A binder for this site on a PemK/MazF family toxin from Acidimicrobiia faces mixed chemistry. Across its strands and loops, leucine and valine side chains, which favor burial, lie among arginines and glutamates, which need water or a polar partner. The binder here is a nanobody, with each chain numbered sequentially. All structures and effects on binding are a prediction model's presumably reasonable guesses, not measurements.

Target sequence: MDGRSPLTAAAGDIWLADRGEEARRLVFVISDSRFHRLAERAIVAPVLLTAPVPPRPWHIPLTENRAVAVNQLGTLAIDRLLERVEWAGAETLRQARRAVRAITS

Starting nanobody: QVQLQESGGGLVQAGGSLKLSCTASGLTFSKYAMGWFRQIARKKREFVASISSSGSTTNYLDSVKGRFIISRDDAKNTLYLQMNSLKPEDTAVYYCAATDVSTSLYYEAVYAYWGQGTQVTVSS

A model of the two together, with the target as the first chain:
């Protein structure tokens, strides 16, 4: 029964999100579930459905077409995560977090 | 340069049938899930049907279930929508769309590529 509660969102997940905008969007979850429970928010980056060519260091590949844009970090109330779409994998999460560290330190 | 091109729309009387086609180029068709969406003027686009990249999983909007059949022919890079027992409420512009996401195919947000649309008009 995965994805029924946004409190089940974990780092490395891709979720459909309602950001209060006219269109829903896919987001990659960077923050971990302990933060989600404590803050009732998630730290996310958008998923680009067609990644730029050539990709920049802050574009973490998901497929040959899709990427996570970690330079566009944002915060989102946890109840705006509507449905879990996929798990991006541990290596993708490590790359995304590494890129966040690189652009913030 | 991915291109999706719909065809087969037109005017049909209620109770009639149409078959829509969507020809794809610029992508490896067998790696993509495909969907049909429709838009009535001044309303949001709504999901109609989807088919997985393997063809093994299909989903339908409840109001078209049993009347519409989605299918794909990977040898021809073509997606189809057979529309039977058409109702005036089915009048819309129909769009095909493609994604390499494997789940949640009823959300337009997962689709990267879109066709230009074909008009279907069902008269009473």
């Amino acid at each position: 029964m995965d994805g029924r509660s946004p409190l089940t969102a974990a780092a490395g997940d891709i979720w459909l999100a309602d950001r209060g905008e006219e269109a829903r969007r896919l987001v990659f979850v960077i923050s971990d579930s302990r933060f989600h429970r404590l803050a009732e928010r998630a730290i996310v980056a958008p998923v680009l459905l067609t990644a730029p060519v050539p990709p920049r260091p802050w574009h973490i590949p998901l497929t040959e077409n899709r990427a996570v844009a970690v330079n566009q970090l944002g915060t989102l109330a946890i109840d705006r995560l509507l449905e879990r779409v996929e798990w991006a994998g541990a290596e993708t999460l490590r790359q995304a977090r590494r890129a966040v560290r690189a652009i913030t330190s | 340069q991915v291109q999706l091109q719909e065809s087969g729309g037109g005017l049909v009387q209620a109770g009639g049938s149409l078959k829509l086609s969507c020809t794809a180029s610029g992508l490896t068709f067998s790696k993509y899930a495909m969907g049909w969406f429709r838009q009535i003027a001044r309303k949001k686009r709504e999901f109609v049907a989807s088919i997985s990249s393997s063809g093994s999983t299909t989903n339908y909007l409840d109001s078209v279930k049993g009347r519409f059949i989605i299918s794909r022919d990977d040898a021809k890079n073509t997606l189809y929508l057979q529309m039977n027992s058409l109702k005036p409420e089915d009048t819309a512009v129909y769009y095909c769309a493609a994604t390499d996401v494997s789940t949640s195919l009823y959300y337009e947000a997962v689709y990267a590529y879109w066709g230009q649309g074909t008009q279907v008009t069902v008269s009473s």

The nanobody makes contact mostly through its third binding loop, CDR3, at positions 100 to 113, with Y32 contributing from CDR1. Each variant is built on and compared with the parent sequence, the best design up to that point.

## Variant 1: Y106→N + V110→L

In the parent sequence, Y106 lies against target E83 and hydrogen bonds to it, while V110 touches target L26. Predicted affinity falls sharply, and the pair is dropped. The nanobody can no longer be placed reliably, so its new contacts are unknown. Leucine may fit poorly where the shorter valine sat, but its effect cannot be separated from that of asparagine.

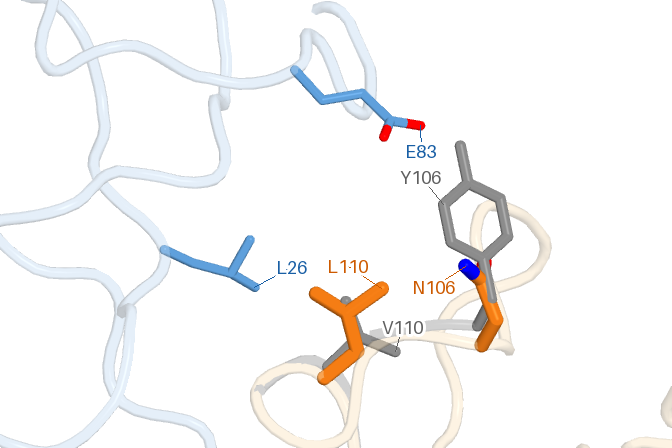
Y106→N + V110→L is shown with old side chains in gray, new ones in orange, and target L26 and E83 in blue. Throughout, dashed lines are the polar contacts of just the one model drawn; the text follows the consensus of the predictions, so the two can differ.

## Variant 2: Y32→S + Y111→K

Y32 hydrogen bonds to target N65, and Y111 only grazes target L49. Replacing both brings a large fall in predicted affinity. No dependable binding position emerges. Serine may be too short to reach N65, and Y111 could matter for the shape of CDR3 despite its slight contact.

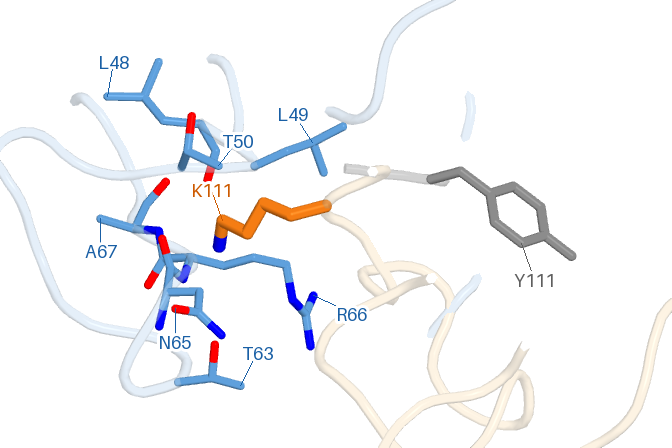
Y111→K is overlaid on the parent's pose, near target L49, T50, N65 and R66.

## Variant 3: A109→Q + V110→F

A109 rests against target R24, next to the contact between V110 and target L26. Predicted affinity again falls steeply, and the modelled complex is too uncertain to interpret. Both replacements add bulk, so crowding is a plausible cause.

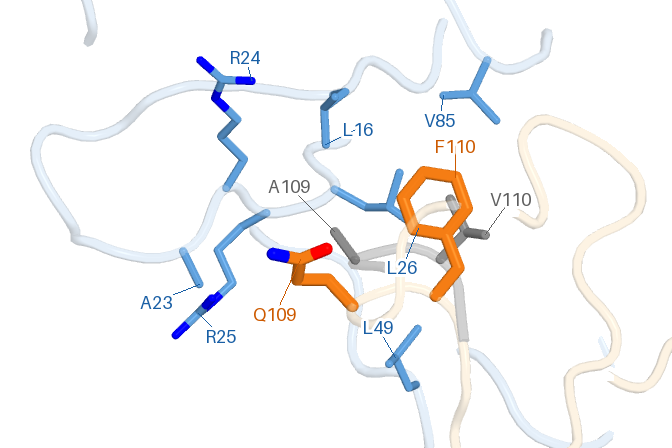
A109→Q + V110→F appears with target L16, R24, L26 and their neighbors.

## Variant 4: T103→R + Y107→H

T103 hydrogen bonds to the backbone of target V85. Y107 touches target L16 and E83 and hydrogen bonds to the latter. Predicted affinity rises, and this variant becomes the parent sequence.

R103 keeps the backbone bond, although it brings a positive charge near target R84. H107 retains the L16 contact and the E83 bond with a smaller ring. With no favorable contact added, the interface does not readily explain the gain, and neither replacement can take sole credit.

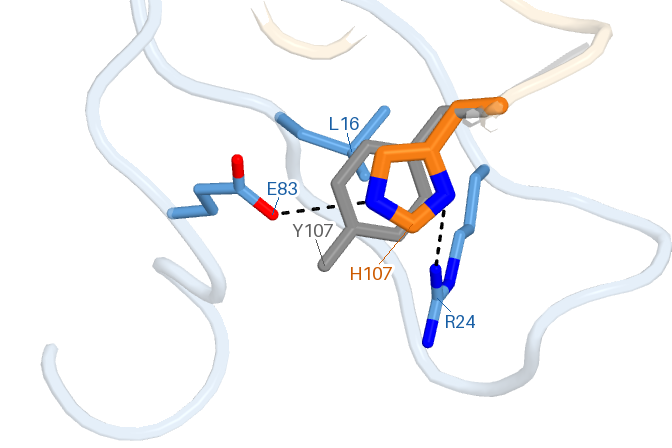
Y107→H is shown beside target L16, R24 and E83.

## Variant 5: V101→A + R103→F

V101 leans on target R66, while R103 bonds to the target's V85 backbone near R84. Predicted affinity falls, so the parent sequence stays.

A101 hardly reaches R66, whereas F103 settles against target R66, V85 and E86. Elsewhere, binder D100 stops nestling against R66, and binder S104 loses its hydrogen bond to target E83. The ring's new contacts apparently fail to repay these losses.

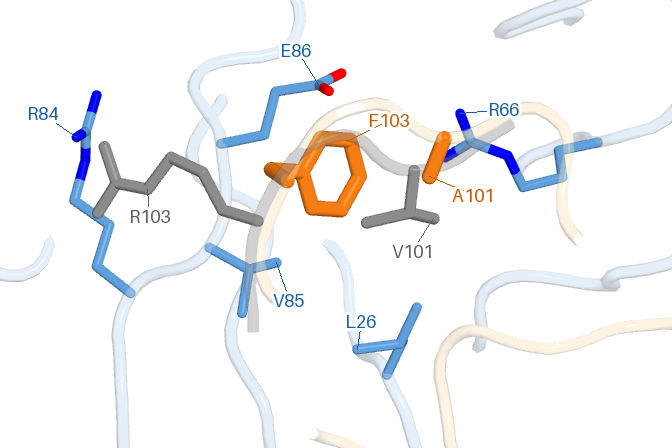
V101→A + R103→F is drawn with target R66, R84, V85 and E86.

## Variant 6: S104→D + A112→L

S104 hydrogen bonds to target E83, and A112 sits against target L49. The result is a steep fall in predicted affinity, without a trustworthy model of the complex. Aspartate would put a negative charge beside a glutamate, and leucine may overfill the space that alanine occupies.

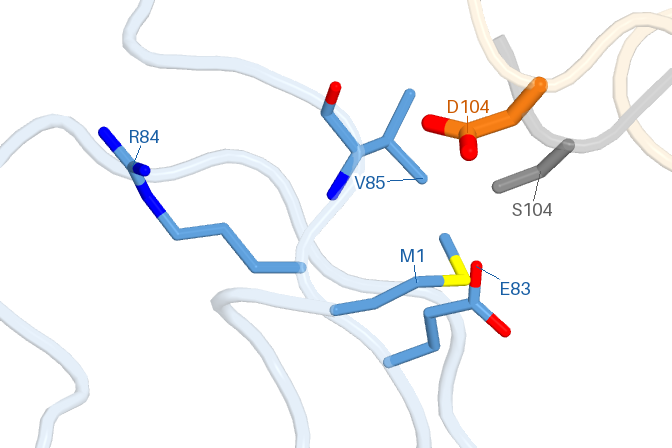
S104→D is shown near target E83, R84 and V85.

## Variant 7: S104→L + E108→D

Here S104, the partner of target E83, is replaced along with E108, which has no lasting target contact. Predicted affinity is essentially unchanged, and the parent sequence is retained.

L104 lies against target E83 and V85. Binder D100 no longer presses on target R66, and binder R103 is no longer close to target R84. Nonpolar contact may make up for the missing serine bond, which appears to be dispensable in this setting.

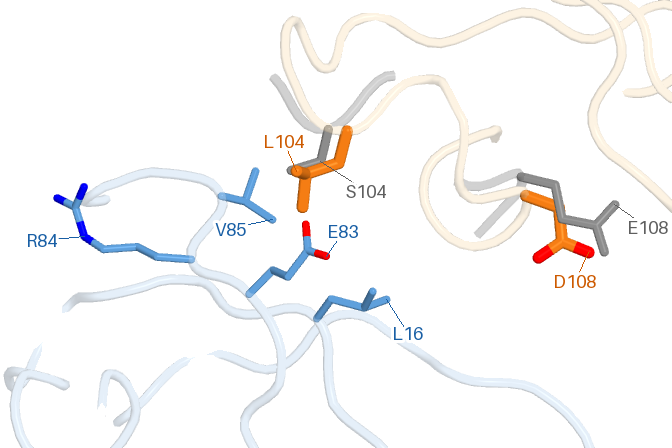
S104→L + E108→D appears with target L16, E83, R84 and V85.

## Variant 8: Y32→L + D100→Y

Y32 bonds to target N65. D100 touches target T63 and R66, forming a hydrogen bond with the first and a salt bridge with the second. Predicted affinity falls a long way.

L32 makes no consistent contact, Y100 lies against target E64 instead, and binder Y113 loses touch with target T50. The likely cost is the loss of the polar network holding the target's loop from T63 to R66.

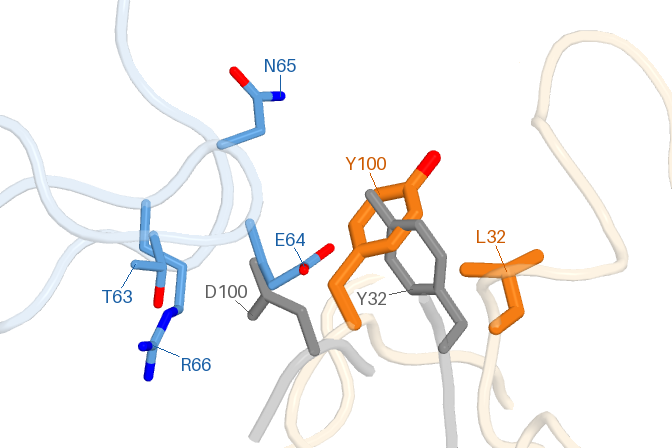
Y32→L + D100→Y is shown with target T63, E64, N65 and R66.

## Variant 9: Y32→H + V101→D

Both positions face that same target loop, Y32 at N65 and V101 at R66. This pair sends predicted affinity sharply down and leaves the binding geometry unresolved. Aspartate near arginine might look attractive, but valine may be serving the nonpolar stem of R66, and a second acid beside binder D100 could be costly.

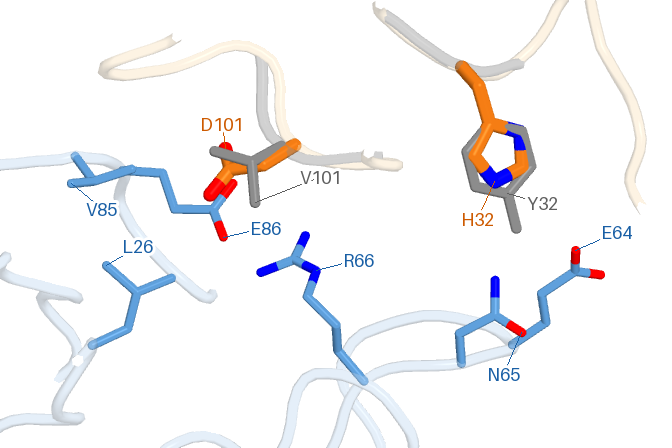
Y32→H + V101→D is overlaid on the parent's pose, with target L26, N65, R66 and E86.

## Variant 10: Y32→H + Y106→R

Y32 hydrogen bonds to target N65, and Y106 to target E83. Predicted affinity rises, and both replacements join R103 and H107 in the parent sequence.

H32 preserves the N65 bond, while R106 has no steady partner on the target, so direct contacts leave the gain unexplained. The comparisons are still useful. Y32→H also occurs in variant 9, which points to V101→D as the problem there. The tolerated loss of Y106 likewise casts suspicion on V110→L in variant 1.

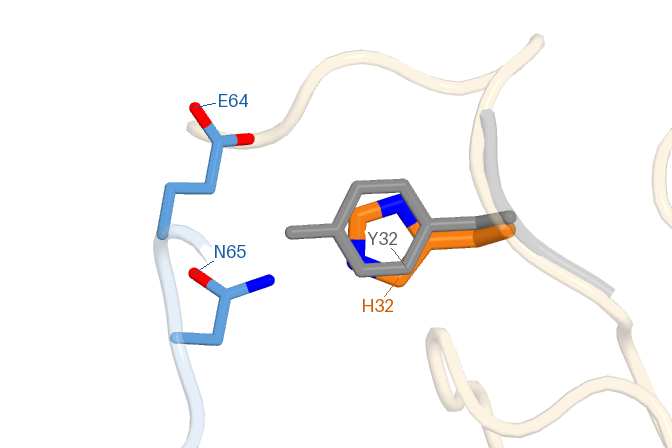
Y32→H is drawn beside target E64 and N65.

## Variant 11: S104→Y + A109→L

In the new parent sequence, S104 touches target V85 as well as bonding to E83, and A109 still meets target R24. Predicted affinity falls heavily, and no reliable placement is found. Tyrosine's rigid ring may not fit where leucine did, or position 109 may lack room for a larger side chain, as variant 3 also suggests.

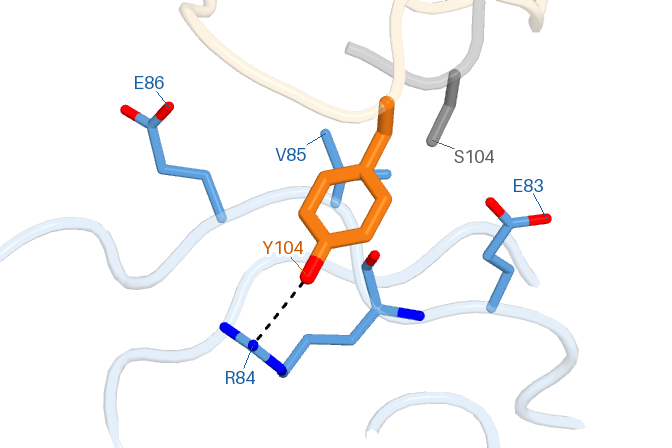
S104→Y is shown with target E83, R84, V85 and E86.

## Variant 12: S104→G + A112→E

S104 contacts target E83 and V85, and A112 contacts target L49. A large drop in predicted affinity follows, with a structure too doubtful to yield contacts. Glycine removes the hydroxyl and may loosen the loop, while glutamate would bring a charge against a leucine. Either could be responsible.

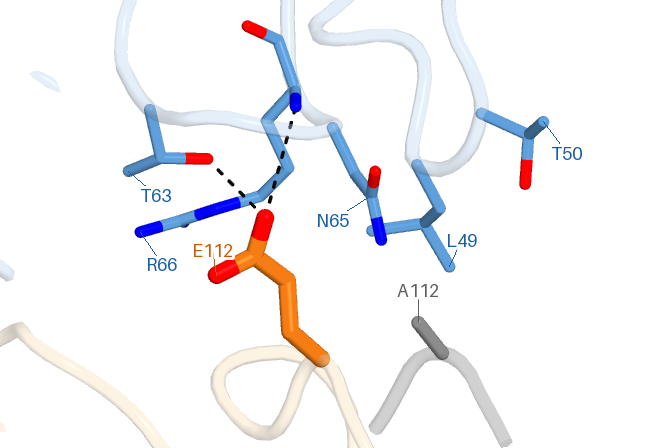
A112→E appears among target L49, T50, T63, N65 and R66.

## Variant 13: R103→S + Y111→S

R103 sits near target R84, and Y111 brushes target L49. Predicted affinity falls far below that of the parent sequence.

The nanobody shifts. S103 just reaches target E86, the backbones at binder positions 110 and 111 bond to target R66, and binder S102 and V110 meet target V85. Hydrogen bonds from D100 to target N65, and from S104 and H107 to target E83, disappear. One or both of the replaced residues may help hold CDR3 in register.

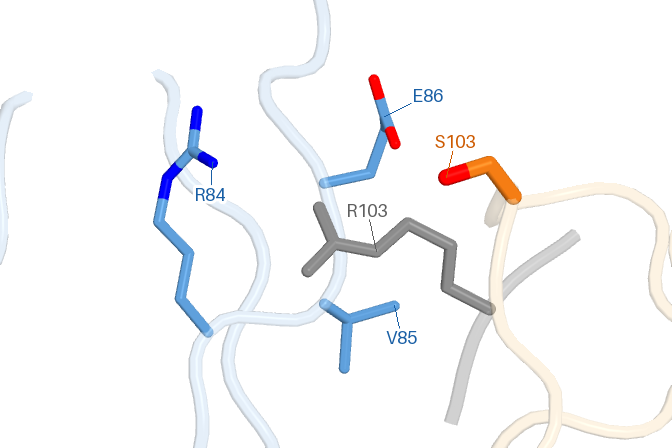
R103→S is shown near target R84, V85 and E86.

## Variant 14: S104→D + Y113→F

S104 bonds to target E83 and touches V85, while Y113 rests on target T50. Predicted affinity falls sharply.

F113 keeps the T50 contact and adds one with target N65, but D104 now puts its negative charge close to E83. Trading a hydrogen bond for repulsion is the likelier cause, consistent with variant 6, though neither variant tests aspartate alone.

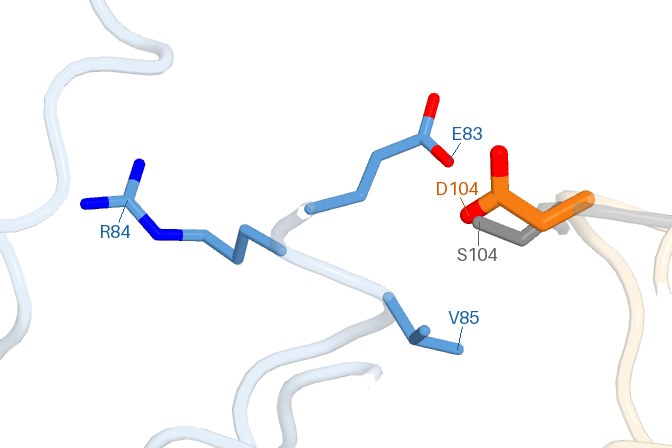
S104→D is drawn with target E83, R84 and V85.

## Variant 15: V101→W + S104→N

V101 lies against target R66, and S104 engages target E83 and V85. The fall in predicted affinity is large.

In a shifted complex, W101 reaches target I14, L26, L62, T63, R66 and E86, and N104 bonds to target E86 and the V85 backbone. Binder D100 gains bonds to the target backbone at E64 and N65 but loses its R66 salt bridge. H107 and A109 also leave target L16 and R24. Tryptophan's bulk probably wins its contacts by displacing more useful ones.

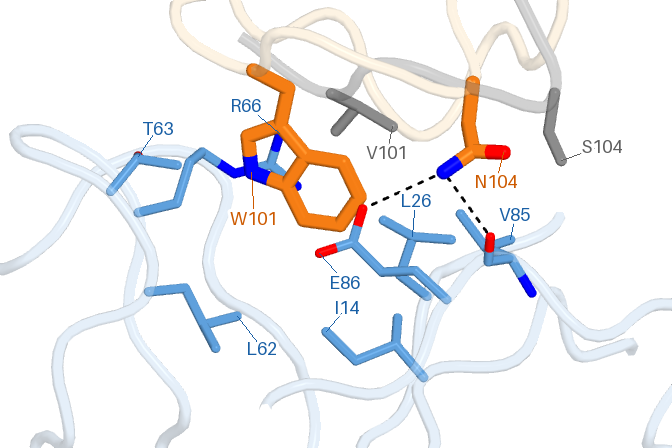
V101→W + S104→N appears with target I14, L26, L62, T63, R66, V85 and E86.

## Variant 16: H32→N + S104→Y

H32 hydrogen bonds to target N65, and S104 to target E83 beside V85. Predicted affinity drops steeply, and the nanobody's position becomes uncertain. Asparagine may not reproduce histidine's reach, but the similar outcome of variant 11 makes Y104 the common suspect.

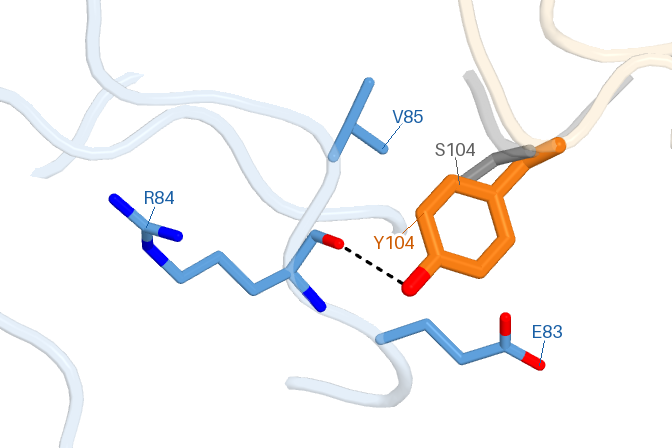
S104→Y is shown beside target E83, R84 and V85.

## Variant 17: T28→L + R103→F

T28, in CDR1, has no persistent target contact, and R103 neighbors target R84. Predicted affinity falls greatly, with no reliable contacts to explain why. F103 also accompanies the loss in variant 5, so it may suit the loop poorly, although L28 could disturb CDR1.

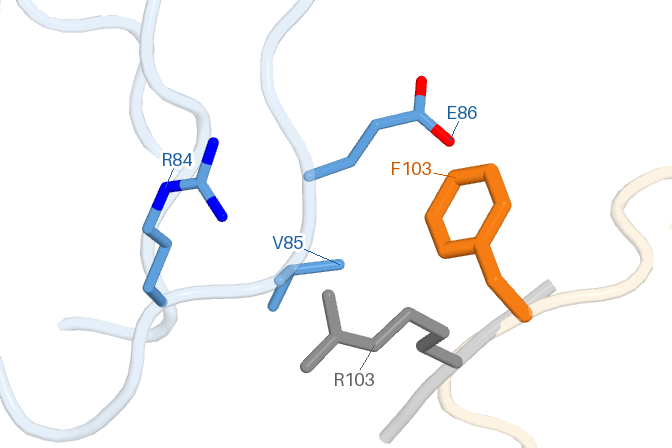
R103→F is drawn near target R84, V85 and E86.

## The resulting nanobody

The best design is variant 10, carrying Y32→H + T103→R + Y106→R + Y107→H. Its predicted affinity is far above that of the starting nanobody, and its interface is modelled with moderate confidence.

Final sequence: QVQLQESGGGLVQAGGSLKLSCTASGLTFSKHAMGWFRQIARKKREFVASISSSGSTTNYLDSVKGRFIISRDDAKNTLYLQMNSLKPEDTAVYYCAATDVSRSLRHEAVYAYWGQGTQVTVSS

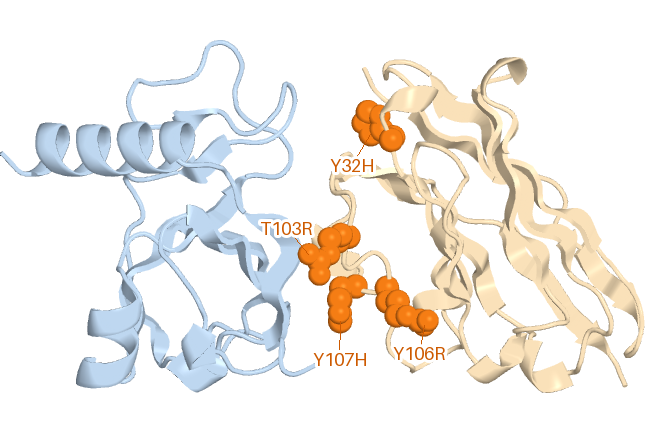
The whole complex shows the target in pale blue and the nanobody in pale orange, with side chains that differ from the start as orange spheres.

## What this target wants

Because the replacements come in pairs, preferences at single positions are inferences. Along the target's loop from T63 to R66, the predictions favor aspartate at binder position 100 for its salt bridge and hydrogen bonds, a compact nonpolar valine at 101, and a hydrogen-bonding ring such as histidine at 32. Facing the target strand that carries E83 and V85, they favor serine at 104, with leucine tolerated, and histidine at 107, which also meets target L16. Arginines at 103 and 106 accompany the gains without a clear contact to account for them.

The remaining interface pairs binder A109, V110, A112 and Y113 with target R24, L26, L49 and T50, respectively. Here the predictions favor keeping the first three small and nonpolar and retaining the tyrosines at 111 and 113. They disfavor acids at 101, 104 or 112, large rings at 100, 101, 103 or 104, and new contacts gained at the expense of the existing polar network.